# Recognition of a helical surface on an archaeal ArsR-type protein

A surface built from helices poses a problem of mixed chemistry. Its exposed nonpolar side chains can be sheltered from water, but a binder that covers them must also accommodate their charged and polar neighbours. The site on this target, an archaeal HTH arsR-type domain-containing protein, set phenylalanine, leucine and methionine among acidic residues, serine and threonine.

Target sequence: MADTFDREKVVDCMFDPVTSSILAELEDGEKTCSSLAQQASISESEVLERLSYLIEHEFIIKNTDGETTLSANSEKLSSIVESGDNFDETISSLEKMDSYLN

The starting design was a 91-residue helical minibinder: NNFSLKKLASYFLKFLKKFFRYVIKKAKKSKTKVFKKIERQAKEALKIVEELEEEGELSEKQREKLIELLEFLYNLSGNKQVEVALNILKN

The two are predicted to dock like this:
Amino acid sequence: MADTFDREKVVDCMFDPVTSSILAELEDGEKTCSSLAQQASISESEVLERLSYLIEHEFIIKNTDGETTLSANSEKLSSIVESGDNFDETISSLEKMDSYLN
Amino acid sequence: NNFSLKKLASYFLKFLKKFFRYVIKKAKKSKTKVFKKIERQAKEALKIVEELEEEGELSEKQREKLIELLEFLYNLSGNKQVEVALNILKN
């Protein structure tokens, strides 16, 4: 099949607080790396480093034709969140608690 | 004071809705007092998230209710996605 990626690593990137603020800015469309860096109060190199795995696997598209810009593959990012396995541990813990108390 | 989540990525809202819908679904299968309370709280939280998505703001009381439930559920499993939502809601 096309791209193989580590799902847990993608989740870790998407749900890191700094990275998530950058992803939120990208929902408005393509942005320059400099503007993202300014808004997150980090360097451009740190923006790219934090997004490197997402860029490698095309969750984020980097364009270097001129000033570096980034855009989000919103459908691919959303597919990570829409899987059903994100919540099983929380529910299992709640079921264990309920079993113990009753 | 109202709380604005304009800078929250849309997949966080999708996560929260899916999470609370799943919690509601599981809680409905139990008749214990704990799960009945959780079902009610999760339904309230889902309405709060839907209002945030539609209006872009939460009242202080809505924010506190959401934080309370999410903290409880976070303490059960340490879910990282819940932790990020909590940090955003608290700041």

Each candidate carried one swap in the binder and was compared with the working design, the best up to that point. All structures and effects on binding were computed by a structure prediction model, and none was measured.

## L76I

Should L76I be made, the prediction ran, recognition of the target would continue essentially unaltered. In the binder's third helix, Leu76 lay against target Leu94 and hydrogen-bonded through its backbone to target Ser93. Isoleucine, its isomer, kept both interactions and also leaned on that serine, while some distant contacts shifted. The swap was not kept.

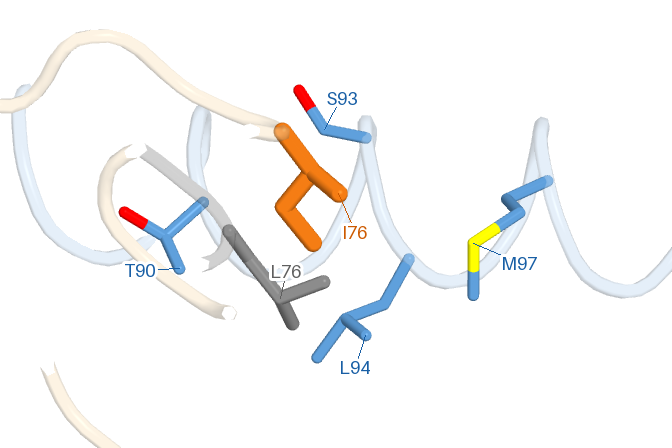
L76I, with the old side chain in gray, the new in orange, and target Thr90, Ser93, Leu94 and Met97 in blue. These views use one predicted model apiece and draw its polar contacts as dashes; some don't hold up in repeat predictions, and the text doesn't count them.

## K18E

On K18E, predicted binding stayed put. Lys18, in the binder's first helix, rested on target Glu82 and Phe87, whereas glutamate only grazed target Val81 and Phe87. That the charge could be reversed without apparent cost suggested that lysine brought little net benefit, despite its acidic neighbour. The starting design stood.

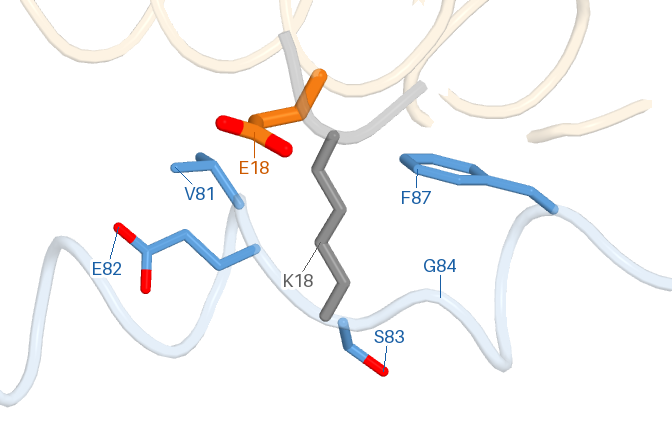
K18E beside target Val81, Glu82 and Phe87.

## K7Y

Against the working design, K7Y kept predicted affinity near baseline. The binder's Lys7 sat in a loop with no steady partner, and tyrosine merely brushed target Ser20, Ser21 and Ala24. An aromatic ring generally pays off when buried, and this one probably covered too little surface. It was not adopted.

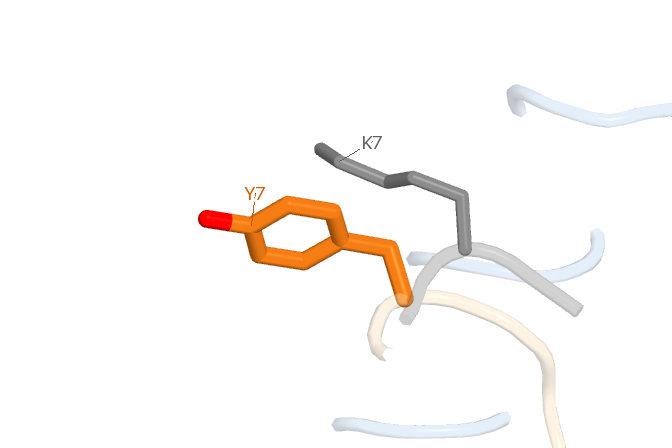
K7Y, with the old binder laid onto the new pose and no target residue close enough to be drawn.

## Y11W

With Y11W in place, the target was predicted to be engaged less well than by the working design. Tyr11, in the binder's first helix, nestled among target Met14, Phe15, Leu23 and Val81 and hydrogen-bonded to the methionine's backbone. The tryptophan candidate could not be placed reliably, so crowding by the larger ring remained a conjecture. Tyrosine stayed.

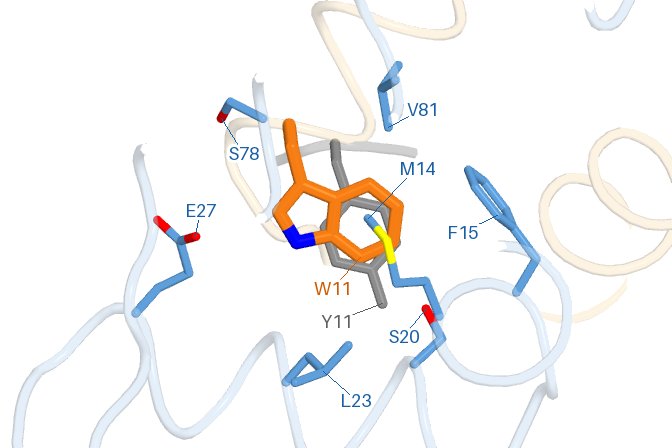
Y11W among target Met14, Phe15, Leu23 and Val81.

## K18S

K18S was predicted to leave the binder far better able to bind the target. Serine touched the same target residues as lysine had, Glu82 and Phe87. Elsewhere, binder Lys7 gained a backbone-to-backbone hydrogen bond with target Ser21, and binder Tyr11 picked up target Leu77 and Ser78 while losing Leu23 and its bond to Met14.

A short side chain may have let the helix settle as neither lysine nor glutamate could, although the contacts did not explain so large a gain. This candidate became the working design.

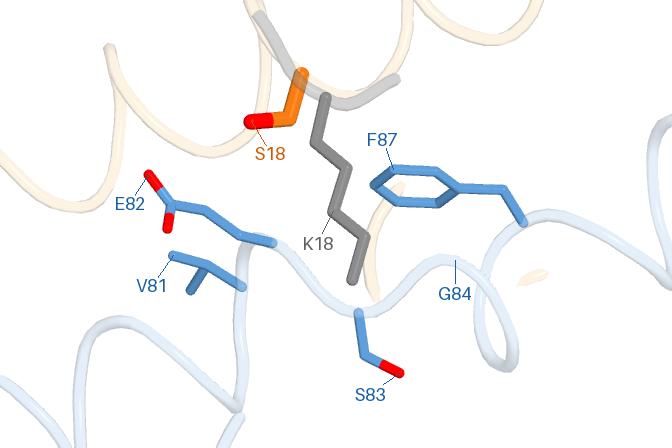
K18S beside target Val81, Glu82 and Phe87.

## A85I

The computed verdict on A85I was beneficial. Ala85, in the binder's fourth helix, had no steady contact, but isoleucine reached target Phe15. The longer hydrocarbon chain plausibly shielded more of that ring from water. Contacts around the first helix also rearranged, with binder Tyr11 regaining its bond to target Met14. A85I was carried forward with K18S.

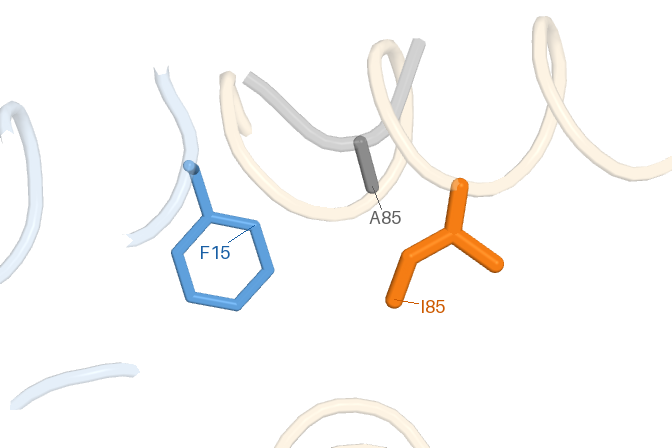
A85I next to target Phe15.

## F15I

Should F15I be made, recognition was expected to deteriorate. The binder's own Phe15, in the first helix, bridged two stretches of the target, touching Phe15 in one and Val81, Asn86 and Phe87 in the other. Isoleucine lost the last two. Nonpolar character alone seemed insufficient without the reach of the ring, and phenylalanine was retained.

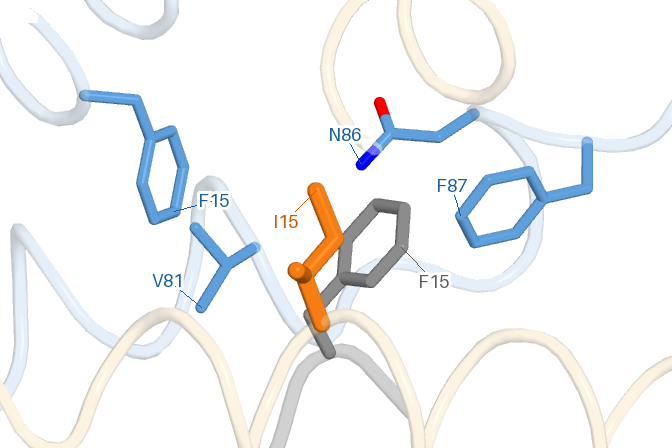
F15I in the binder, with target Phe15, Val81, Asn86 and Phe87.

## I38S

For I38S, predicted binding went down. Ile38, in the binder's second helix, only skimmed target Leu94 and Met97, and serine still met that leucine, so direct contacts did not explain the decline. Nearby, binder Ser30, Val34 and Phe35 lost interactions with target Asp98, Leu101 and Met97, respectively, although other contacts formed. Isoleucine may have braced this part of the binder, and it was kept.

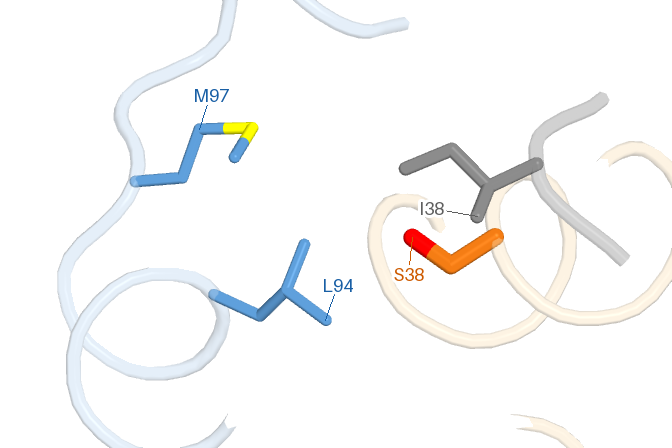
I38S near target Leu94 and Met97.

## L76I in the K18S+A85I background

With the updated working design as the baseline, L76I again left predicted affinity about level. Isoleucine preserved the backbone hydrogen bond to target Ser93 and the contact with target Leu94, adding some packing against the serine. The position appeared indifferent to which isomer it held, and leucine remained.

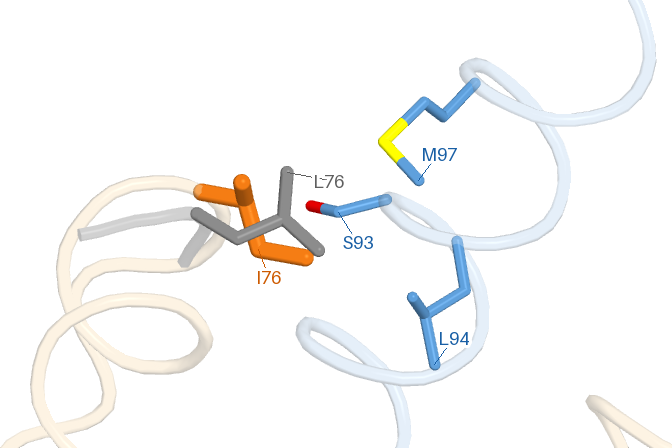
L76I beside target Ser93, Leu94 and Met97.

## F35R

With F35R in place, modelled engagement of the target was far worse than with the working design. Phe35, in the binder's second helix, lay across target Leu94, Met97 and Asp98. Arginine found no steady partner, even with the aspartate available. Its strongly hydrated, charged tip was presumably a poor substitute for a ring on this largely nonpolar patch. The swap was dropped.

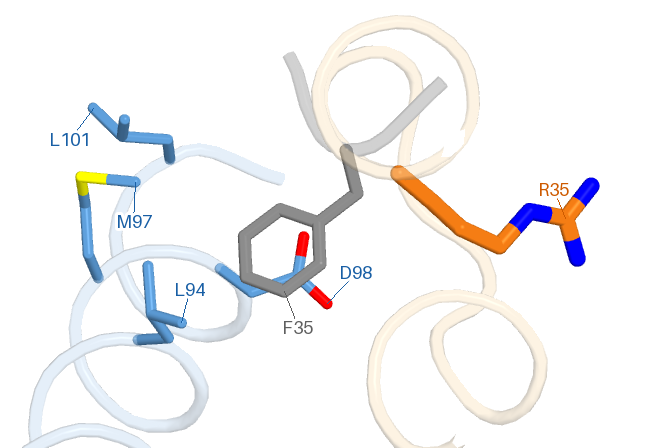
F35R with target Leu94, Met97, Asp98 and Leu101.

## S30N

The S30N candidate was predicted to be less able to bind. From a binder loop, Ser30 hydrogen-bonded to target Asp98, which asparagine hardly touched. An amide can also donate a hydrogen bond, but such bonds depend on distance and angle, and the shorter hydroxyl probably fitted better. Serine was retained.

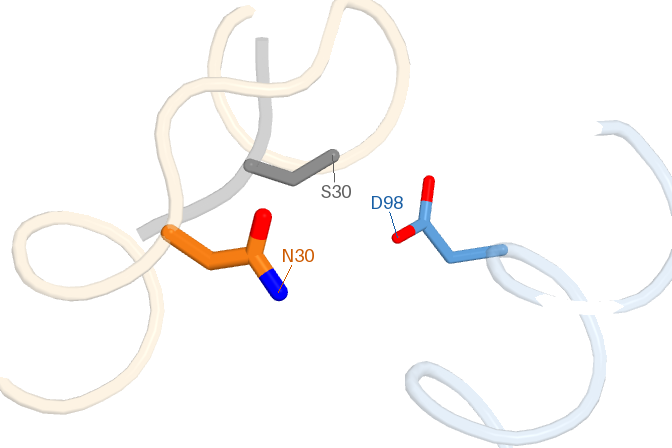
S30N next to target Asp98.

## F12M

F12M was scored as beneficial to predicted binding. Phe12, in the binder's first helix, had touched target Phe15 and Ser20, and methionine kept only the former. Meanwhile, binder Gln81 gained a hydrogen bond to target Asp12. The flexible thioether chain may have fitted the target's ring more comfortably, though the contacts did not establish the cause. The working design became K18S+A85I+F12M.

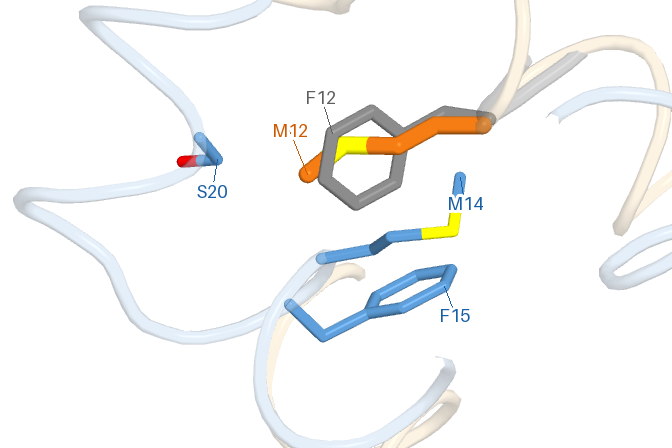
F12M beside target Met14, Phe15 and Ser20.

## Y11F

Should Y11F be made, recognition was expected to continue much as before. Removing the hydroxyl cost the binder its hydrogen bond to the backbone of target Met14, but the ring still lay against target Met14, Leu23 and Val81, and added Phe15 and Ser20. Ring packing thus appeared sufficient here. With no advantage to the swap, tyrosine stayed.

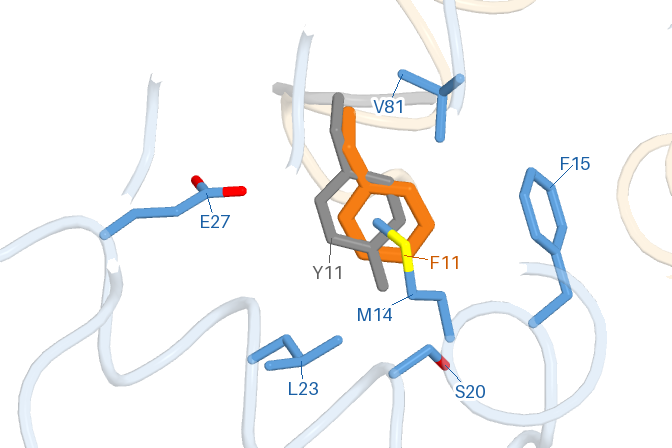
Y11F among target Met14, Phe15, Ser20, Leu23 and Val81.

## F19W

On F19W, predicted binding fell sharply. Phe19, in the binder's first helix, sat against target Phe87 and Thr90. Tryptophan kept both and even hydrogen-bonded to the threonine. However, binder Ser18 lost its packing on target Glu82, along with a hydrogen bond it had by then formed to that residue's backbone. The bulkier ring may have disturbed the close fit next door, and the swap was set aside.

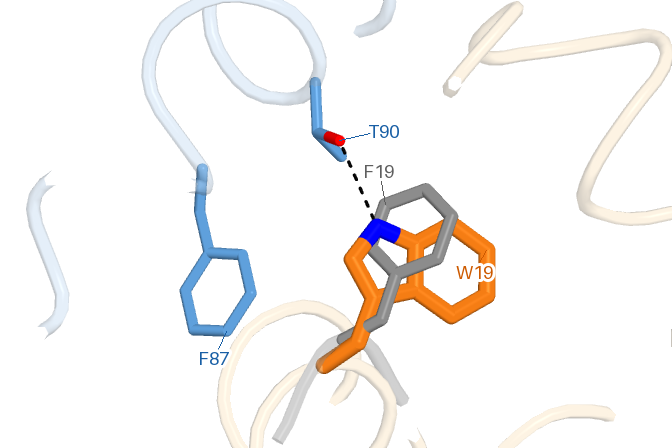
F19W against target Phe87 and Thr90.

## K80H

Relative to the working design, K80H held predicted affinity at about baseline. Lys80, in the binder's fourth helix, formed a salt bridge with target Asp12. Histidine made no steady contact, and binder Gln81 lost its bond to the same aspartate. Water competes well for exposed polar groups, which may explain why these losses mattered so little. Lysine remained.

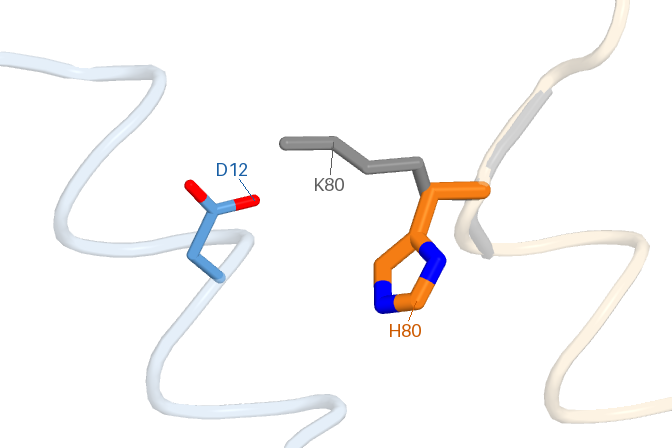
K80H near target Asp12.

## Y11G

With Y11G in place, the target was engaged less well in the prediction. Glycine gave up the tyrosine's contacts with target Met14 and Leu23 and scarcely reached Val81. Binder Ser10 and Phe15 also lost an interaction each. Removing the ring probably left the patch uncovered, and glycine's flexibility may have loosened the helix. The working design was unchanged.

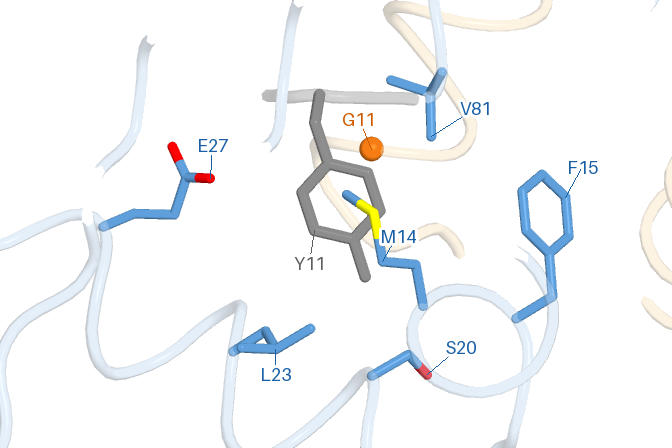
Y11G with target Met14, Leu23, Glu27 and Val81.

## I85K

I85K was predicted to leave the binder far less able to bind. Binder Ile85 had rested on target Phe15, and the lysine candidate yielded no trustworthy arrangement from which to read new contacts. Placing a charge in this nonpolar cluster was a plausible but unconfirmed cause. Isoleucine was kept.

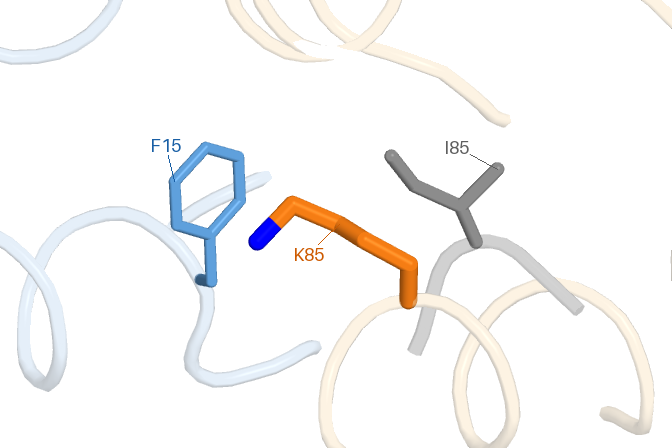
I85K next to target Phe15.

## Y11M

The computed verdict on Y11M was detrimental. Methionine touched target Met14, Leu77, Ser78 and Val81, but lacked the tyrosine's hydrogen bond and its contact with target Leu23. Binder Phe15 also lost touch with target Val81. Taken with the tryptophan, phenylalanine and glycine candidates, this suggested a preference for a single aromatic ring. The swap was not adopted.

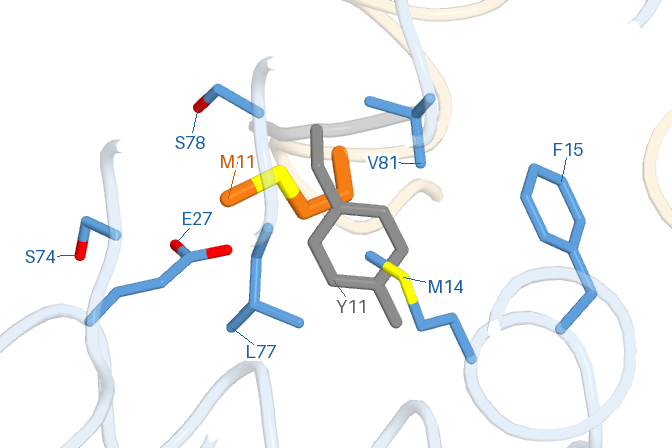
Y11M among target Met14, Leu77, Ser78 and Val81.

## K18S+A85I+F12M and the preferences of the site

The best design of the series combined K18S+A85I+F12M. Its predicted binding was far better than that of the starting design, and its interface was modelled with confidence.

Final sequence: NNFSLKKLASYMLKFLKSFFRYVIKKAKKSKTKVFKKIERQAKEALKIVEELEEEGELSEKQREKLIELLEFLYNLSGNKQVEVILNILKN

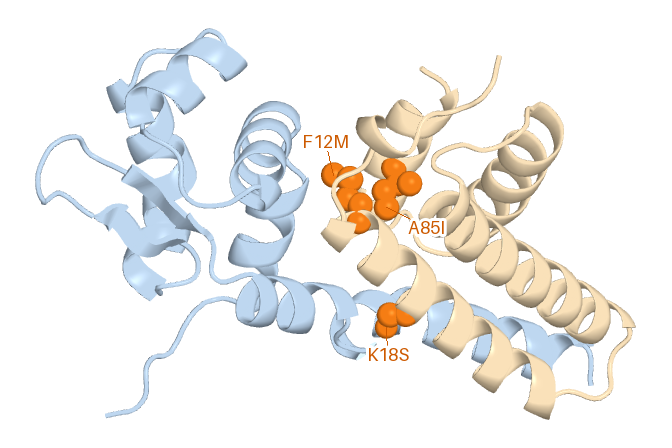
The final complex, with the target in pale blue, the binder in pale orange, and side chains that differ from the start as orange spheres.

The predictions favored a binder that covered the target's nonpolar patches with side chains of closely matched size. Binder position 11 did best with tyrosine or phenylalanine against target Met14, Leu23 and Val81. Phenylalanine was preferred at binder positions 15 and 19, around target Phe87, and at 35, over target Leu94 and Met97. Binder Met12 and Ile85 suited the target's Phe15, while binder Ile38 seemed to play a supporting part.

Among polar residues, the predictions favored serine at binder positions 18 and 30, facing target Glu82 and Asp98. The salt bridge to target Asp12 appeared dispensable, and binder positions 7 and 76 tolerated the alternatives tried. The swaps to avoid in the binder, by the same predictions, were those that put a positive charge at 35 or 85, forced tryptophan into 11 or 19, removed the ring at 11 or 15, shrank Ile38 to serine, or lengthened Ser30 to asparagine.